The target was the protein GrpE from the Parcubacteria group, possibly a single domain of it: MDEPEKKEEEAKNKDATPASQAGKVSESDKLAKERDEYLDGWKRTKADLINYKKDEAKRFEALVRFANEQIIRDLIVVLDSFDLSIASLGGESKAEKGIYLIRSQLEDALKSYGLERLSVSVGQNFDPSVHDAVVSVESDKPSGTIVEEVEKGYMLNGKLIRPARVKVAK

The starting design was a 75-residue minibinder: GMTREELRVLRIRFERIASQLRAIIADLEDIMRDNGMEDDEDLQEVLRLLRRVLAAAERAIADDEEEEEEEEAEQ

This is the structural model for those sequences.
């Protein structure tokens, strides 16, 4: 049993029948909204690809950049998997050299799309804008400096897409 | 607007990515076969990821080709 706002303070009871009004308006609006929803789904695909005169070139460039960025993000994970494979081989071998060369070929292709590896040096100051500290460790180095790079970080066309993961000195 | 030239640029980029991935996959498969590493779990994971990204690029190419053909047929 809803204790409605039996508001004897009637001044604010202007929306007392929004449900009945919504139900009546909702029937006509529902049909229009259903059509708009179907058209919006179709239009979203075409409007992302089709020009709205003034700004469509900018919208298209952003769409291409976003689609390109997602594939590059996925390929960075592949670079990480290459690195794990190379590390597990553990020594000089012809197979290891061949696998490393293929990794380099992939990395070079990604650089041609604007990928840049973040440069990380031991003793460098931790910078939270481009680094992710995964653990703090005891070290002879000053507190807040990088002790080890754990995972490579990357920029794409000047935008940080993955921070370098590092161990920092306590 | 999305022009025919802009759709062409998008398709060319995905075609180039796909071409590079196919070459990388083939080279990796050759090295693994030549060194008896077909059962290496880390390398199989690399292949799996490469193939997933290749499939995504190929689907993007197919979607653009279908859309371009519809626009040309309407003209």
């Amino acid at each position: 049993m809803d204790e409605p706002e039996k508001k004897e303070e009637e001044a604010k009871n202007k929306d007392a029948t929004p449900a009945s009004q919504a139900g009546k308006v909702s029937e006509s609006d529902k049909l229009a909204k259903e059509r708009d929803e179907y058209l919006d789904g179709w239009k979203r695909t075409k409007a992302d690809l089709i020009n709205y005169k003034k700004d469509e070139a900018k919208r298209f460039e952003a769409l291409v950049r976003f689609a390109n960025e997602q594939i590059i993000r996925d390929l960075i994970v592949v670079l990480d998997s290459f690195d794990l494979s190379i590390a597990s081989l553990g020594g000089e071998s012809k197979a290891e050299k061949g696998i490393y060369l293929i990794r380099s070929q992939l990395e070079d292709a990604l650089k041609s799309y604007g990928l840049e590896r973040l440069s990380v040096s031991v003793g460098q100051n931790f910078d939270p804008s481009v680094h992710d500290a995964v653990v703090s460790v005891e070290s002879d180095k000053p507190s807040g400096t990088i002790v080890e790079e754990v995972e490579k970080g990357y920029m794409l066309n000047g935008k940080l897409i993955r921070p370098a993961r590092v161990k920092v000195a306590k | 607007g999305m022009t025919r030239e802009e759709l062409r640029v998008l398709r060319i980029r995905f075609e180039r990515i796909a071409s590079q991935l196919r070459a990388i996959i083939a080279d990796l498969e050759d090295i693994m076969r030549d060194n008896g590493m077909e059962d290496d779990e880390d390398l199989q994971e690399v292949l799996r990821l490469l193939r997933r990204v290749l499939a995504a690029a190929e689907r993007a190419i197919a979607d653009d080709e279908e859309e371009e053909e519809e626009e040309e047929a309407e003209q």

The site was a helical, largely hydrophobic surface of the target. The binder's first helix ran from target Phe60 and Val64 past Ile71 and Tyr113 to Ile102 and Ala95, and its second lay along target Asp74, Leu75, Val78, Phe82 and Ser85. No binder was made or assayed, so all structures and binding effects here are predictions.

## Positions 28 and 57

The first candidate put tyrosine in place of binder Leu28, which rested against target Phe82 and Ile102, and isoleucine in place of Ala57, which grazed target Ile71. It ranked worse than the starting design. Its position on the target was uncertain; either larger side chain may have crowded the interface.

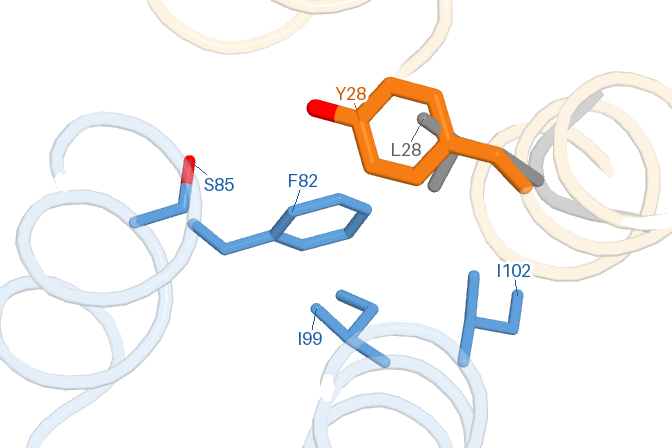
Tyrosine in place of Leu28 near target Phe82 and Ile102, overlaid on the earlier pose, with the old side chain gray, the new one orange and target residues blue. Each close-up shows one of several predicted models, with close polar atoms joined by dashes; the text follows the consensus of the predictions, so the two can differ.

## Positions 53 and 67

Next came leucine in place of binder Val53, which met target Asp74 and Leu75, and tyrosine in place of Glu67, which had no lasting contact. Predicted binding was reduced. No reliable pose emerged, though the longer leucine may have fitted poorly where valine sat.

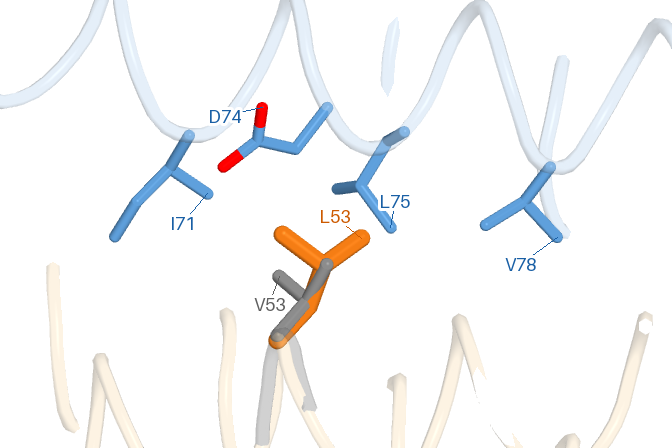
Leucine in place of Val53 near target Asp74 and Leu75, overlaid on the earlier pose.

## Positions 42 and 64

This candidate had leucine in place of binder Asp42, which lay against target Ser85, and valine in place of Asp64, which had no regular partner. Predicted affinity was higher, and it became the running best. Leu42 reached target Leu84 as well as Ser85, while Val64 stayed clear. Trading a carboxylate, costly to shield from water, for a hydrophobic contact was the likelier cause.

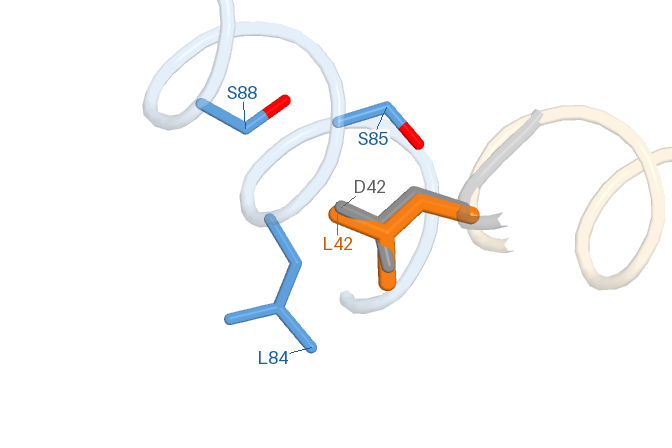
Leucine in place of Asp42 beside target Leu84, Ser85 and Ser88.

## Positions 43 and 57

Lysine went in place of binder Leu43, which touched target Ser85 and Ile99, and isoleucine again in place of Ala57, at the edge of target Ile71. The predicted loss was large, and the binder could not be placed with confidence. Burying a charge beside target Ile99 was a plausible cause, but Ile57 had now appeared in two losses.

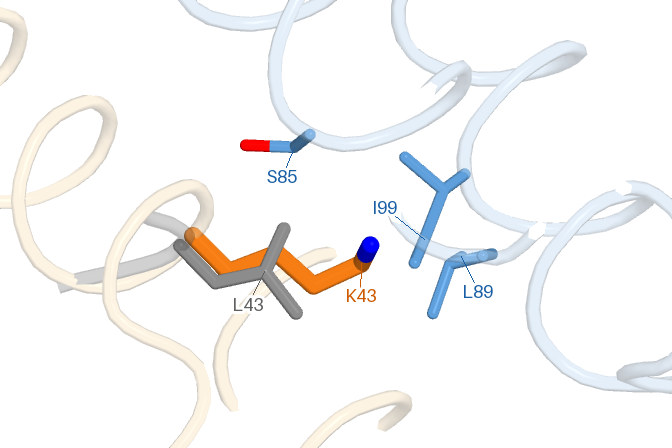
Lysine in place of Leu43 near target Ser85, Leu89 and Ile99, overlaid on the earlier pose.

## Positions 21 and 24

Here tyrosine stood in place of binder Leu21, which brushed target Leu75, and threonine in place of Ile24, which lay on target Ile102 and Leu106. The candidate ranked far worse and had no dependable pose. The ring may have been too bulky, or threonine too short to cover that patch.

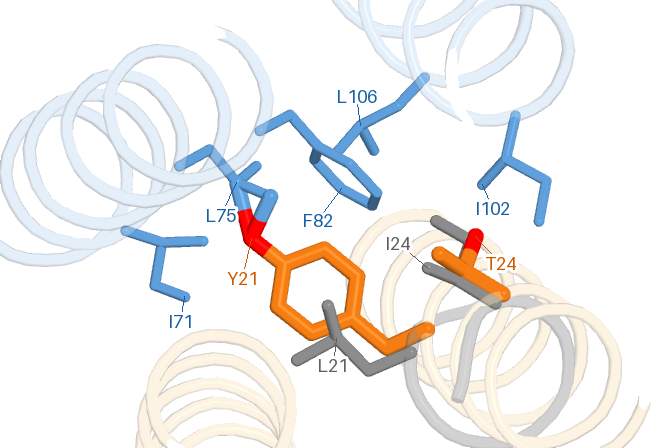
Tyrosine in place of Leu21 and threonine in place of Ile24, with target Leu75, Ile102 and Leu106.

## Positions 6 and 49

The changes were histidine in place of binder Glu6, which had no persistent contact in the running best, and serine in place of Leu49, which leaned on target Val78. Predicted binding was essentially unchanged. His6 found no partner and Ser49 only skimmed Val78, suggesting that the leucine had contributed little.

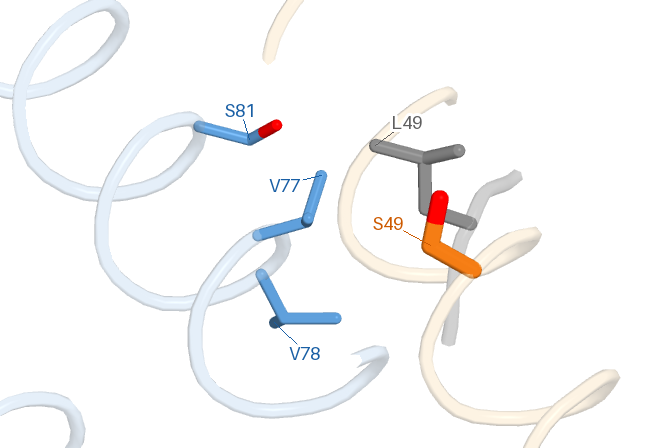
Serine in place of Leu49 near target Val77, Val78 and Ser81.

## Positions 1 and 2

At the binder's N-terminus, tyrosine went in place of Gly1, which had no settled contact, and arginine in place of Met2, which rested on target Phe60. The candidate was predicted to bind worse. Neither new residue engaged the target, so losing methionine's contact with the aromatic ring may have been the cost.

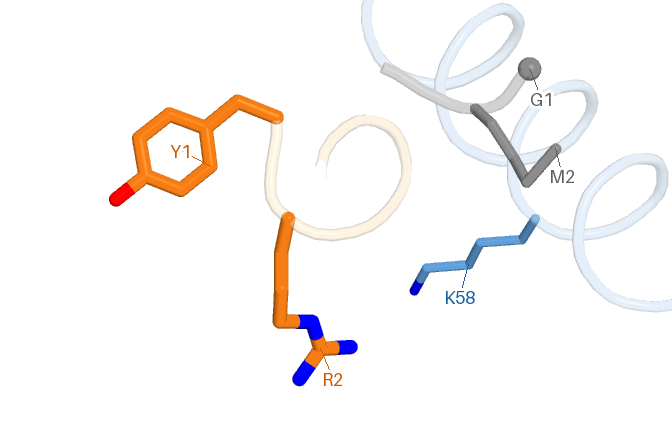
Tyrosine in place of Gly1 and arginine in place of Met2 near target Lys58, with the old binder overlaid on the new pose.

## Positions 27 and 49

This candidate carried asparagine in place of binder Asp27, which lay against target Ile102, and arginine in place of Leu49, the neighbor of target Val78. A large predicted gain made it the running best. Asn27 kept its contact without holding a charge against a hydrophobic residue, and Arg49 spanned target Val77 and Val78, probably using the aliphatic part of its side chain. Either change could have been responsible.

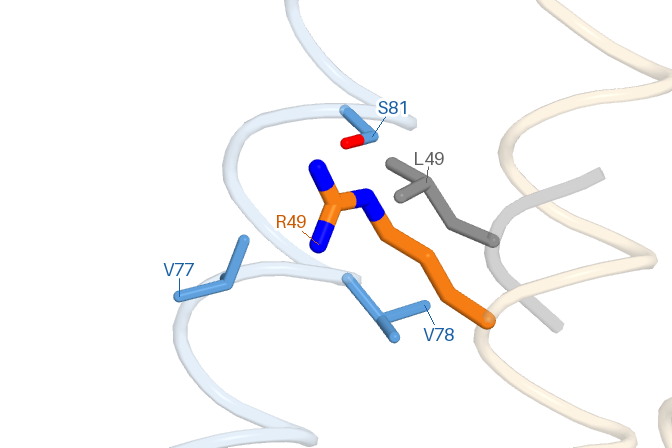
Arginine in place of Leu49 beside target Val77, Val78 and Ser81.

## Positions 42 and 53

Aspartate returned in place of binder Leu42, which touched target Leu84 and Ser85, and threonine went in place of Val53, which met target Ile71, Asp74 and Leu75. Predicted affinity was much lower. Of those partners, Asp42 kept only Ser85 and Thr53 only Leu75. Both changes put polar groups where hydrophobic packing had been, apparently outweighing a new contact between binder Arg16 and target Tyr113.

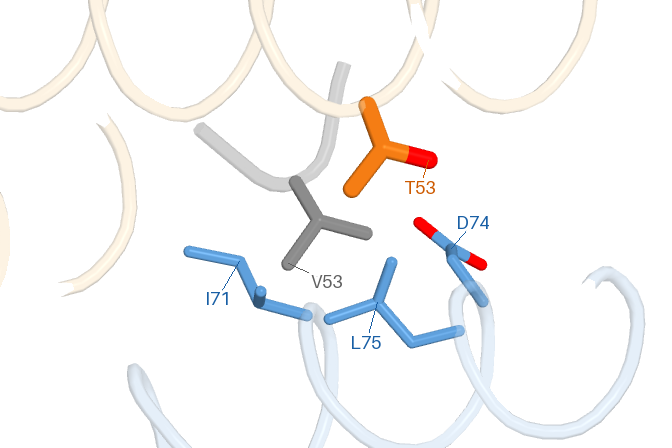
Threonine in place of Val53 near target Ile71, Asp74 and Leu75.

## Positions 10 and 43

Isoleucine was tried in place of binder Leu10, on target Val64, with phenylalanine in place of Leu43, on target Ser85 and Ile99. The candidate ranked about level with the running best and was not kept. Ile10 held the same contact, and Phe43 reached further, to target Ile86 and Leu89. Binder Leu42 lost target Leu84, however, which may have offset the added packing.

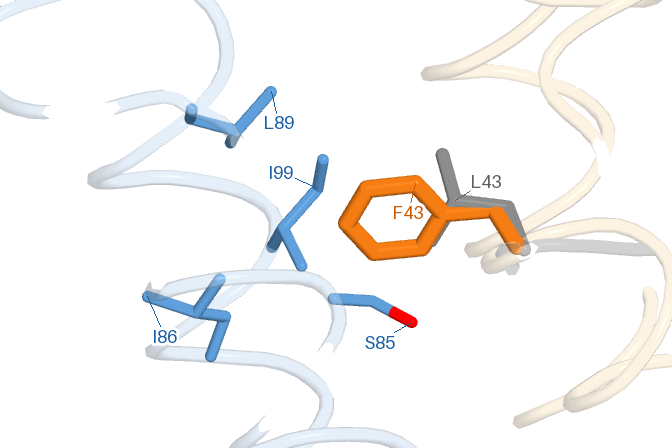
Phenylalanine in place of Leu43 among target Ser85, Ile86, Leu89 and Ile99.

## Positions 24 and 74

Lysine went in place of binder Ile24, which covered target Ile102, Gln105 and Leu106, and arginine in place of Glu74, which just reached target Lys53. Predicted binding hardly moved. Lys24 gave up Leu106 but retained the others, Arg74 had no partner, and some packing elsewhere was lost. Lysine's long chain may have supplied hydrophobic surface that threonine could not, while keeping its charge in solvent.

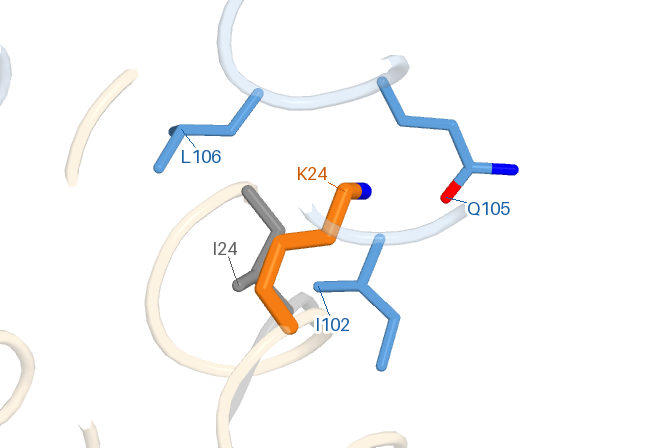
Lysine in place of Ile24 beside target Ile102, Gln105 and Leu106.

## Positions 28 and 42

The next pair was isoleucine in place of binder Leu28, against target Phe82 and Ile102, and histidine in place of Leu42, against target Leu84 and Ser85. It ranked far worse. Ile28 kept both partners, but His42 missed Leu84, and binder Leu21, Ile24 and Val53 also shed contacts. This again suggested a preference for leucine at 42, although isoleucine's branching could have disturbed the fit.

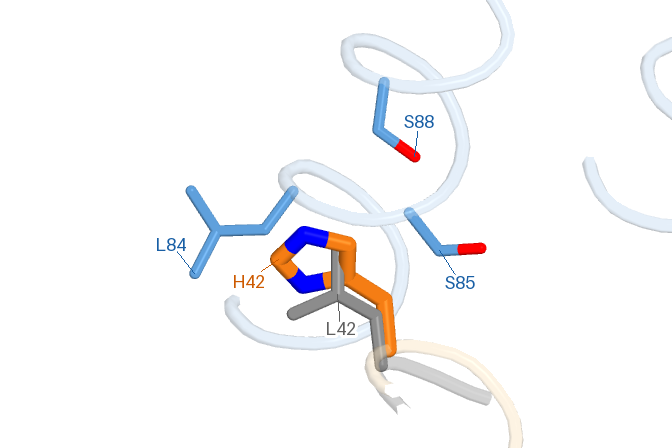
Histidine in place of Leu42 near target Leu84, Ser85 and Ser88.

## Positions 16 and 50

Glutamine went in place of binder Arg16, in glancing contact with target Tyr113, and proline in place of Leu50, which sat on target Val78. A large predicted loss followed. Both contacts survived, but the binder shifted on the target. Proline lacks the amide hydrogen a helix needs and probably distorted the second helix.

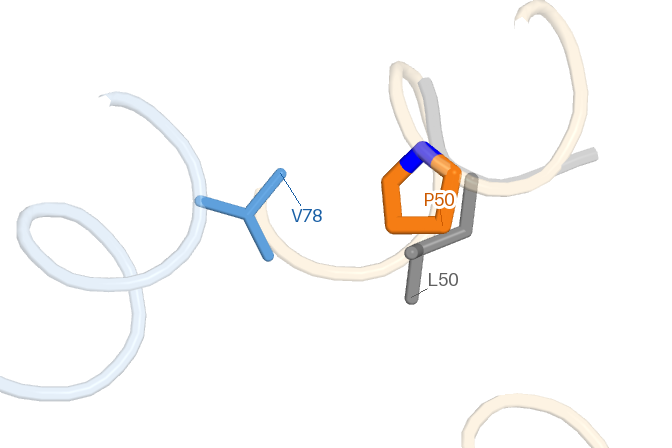
Proline in place of Leu50 near target Val78, with the old binder overlaid on the new pose.

## Positions 16 and 43

This candidate had valine in place of binder Arg16, at the fringe of target Tyr113, and isoleucine in place of Leu43, which touched target Ser85 and Ile99. Its predicted affinity was lower. Val16 still grazed Tyr113, while Ile43 lost Ser85. Both new residues branch close to the backbone, which may have suited the helices and their packing less well.

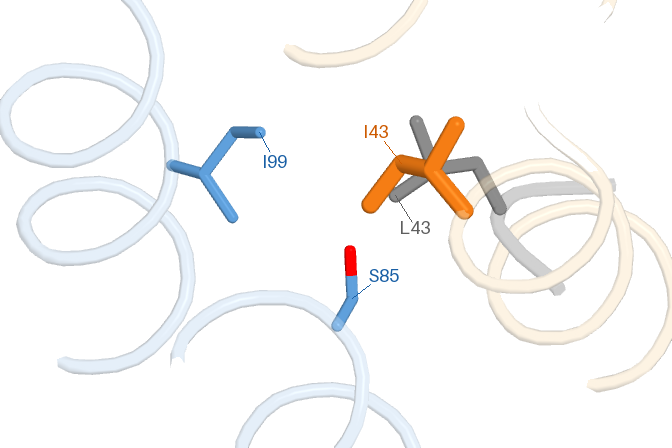
Isoleucine in place of Leu43 near target Ser85 and Ile99.

## Positions 21 and 43

Alanine in place of binder Leu21, which contacted target Leu75, was combined with phenylalanine in place of Leu43, the partner of target Ser85 and Ile99. Predicted binding was about the same, and the running best stood. Ala21 lost its contact and Phe43 added target Leu89. Binder Leu28 and Ile31 left target Ile102, while Met2 and Arg13 gained hydrogen bonds, so these shifts may have cancelled.

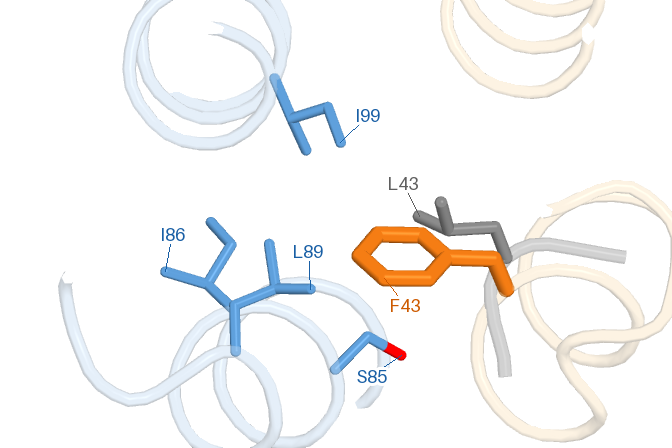
Phenylalanine in place of Leu43 with target Ser85, Ile86, Leu89 and Ile99.

## Positions 13 and 46

Histidine went in place of binder Arg13, which lay on target Tyr113, and isoleucine in place of Val46, which met target Ser81 and Phe82. Predicted binding improved, giving a new running best. His13 kept Tyr113 and hydrogen-bonded to target Asn68, while Ile46 offered the same partners a larger side chain. Binder Ile17 and Ala56 also closed on target Ile71, though Leu43 left target Ser85. The hydrogen bond, the fuller packing or both may have helped.

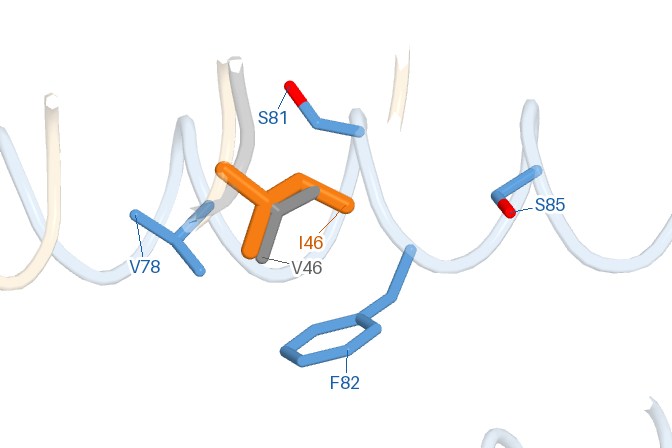
Isoleucine in place of Val46 beside target Val78, Ser81, Phe82 and Ser85.

## Positions 1 and 14

Alanine was put in place of binder Gly1, which brushed target Ala57, and isoleucine in place of Phe14, which spread across target Val64, Asn68 and Ile71. The candidate was predicted to bind far worse. Ala1 had no stable contact, Ile14 only skimmed Asn68, and binder Met2, Leu7 and Leu10 lost contacts. Binder Glu6 also came close to the like charge of target Glu56. The ring had probably anchored this end of the helix.

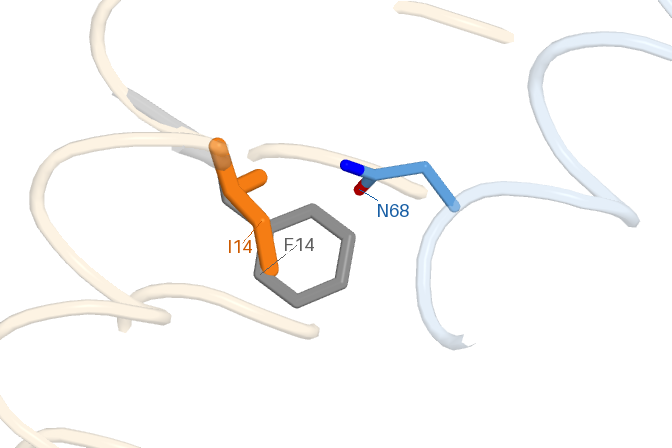
Isoleucine in place of Phe14 near target Asn68, with the old binder overlaid on the new pose.

## What the target wants

The best design overall was the candidate that introduced His13 and Ile46, also carrying Asn27, Leu42, Arg49 and Val64. It ranked far better than the start, with a confidently predicted interface: GMTREELRVLRIHFERIASQLRAIIANLEDIMRDNGMEDDELLQEILRRLRRVLAAAERAIADVEEEEEEEEAEQ

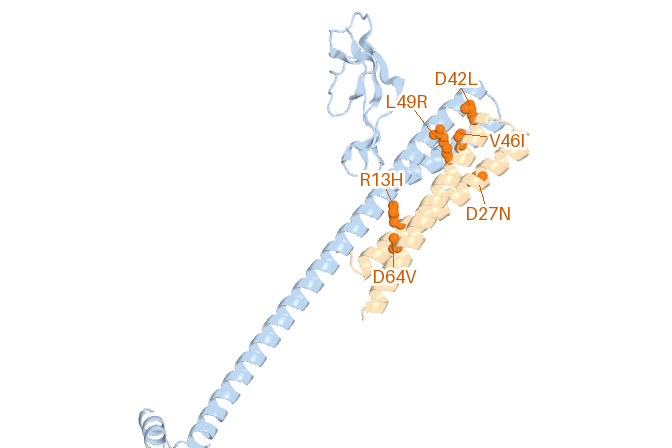
The final complex, with the target pale blue, the binder pale orange and side chains that differ from the start as orange spheres.

Changes came in pairs, so preferences at single positions remain inferences. On the binder's first helix, the predictions favored an aromatic ring at 14 over target Val64 and Ile71, and leucine at 28 against target Phe82 and Ile102, with methionine in the preceding loop on target Phe60. On the second, they favored leucine at 42, leucine or phenylalanine at 43 by target Ile99, isoleucine at 46 by target Phe82, an unbroken helix at 50 and valine at 53 by target Leu75.

Around that hydrophobic core, the favored design used polar residues. Binder His13, Arg16, Gln20 and Asn27 hydrogen-bonded to target Asn68, Ser112, Tyr113 and Gln105 respectively, binder Glu74 paired with target Lys53, and binder Arg49 covered target Val77 and Val78. The predictions argued against polar or charged side chains at binder positions 42, 43 and 53, proline within a helix, and extra bulk at 21, 28, 53 or 57.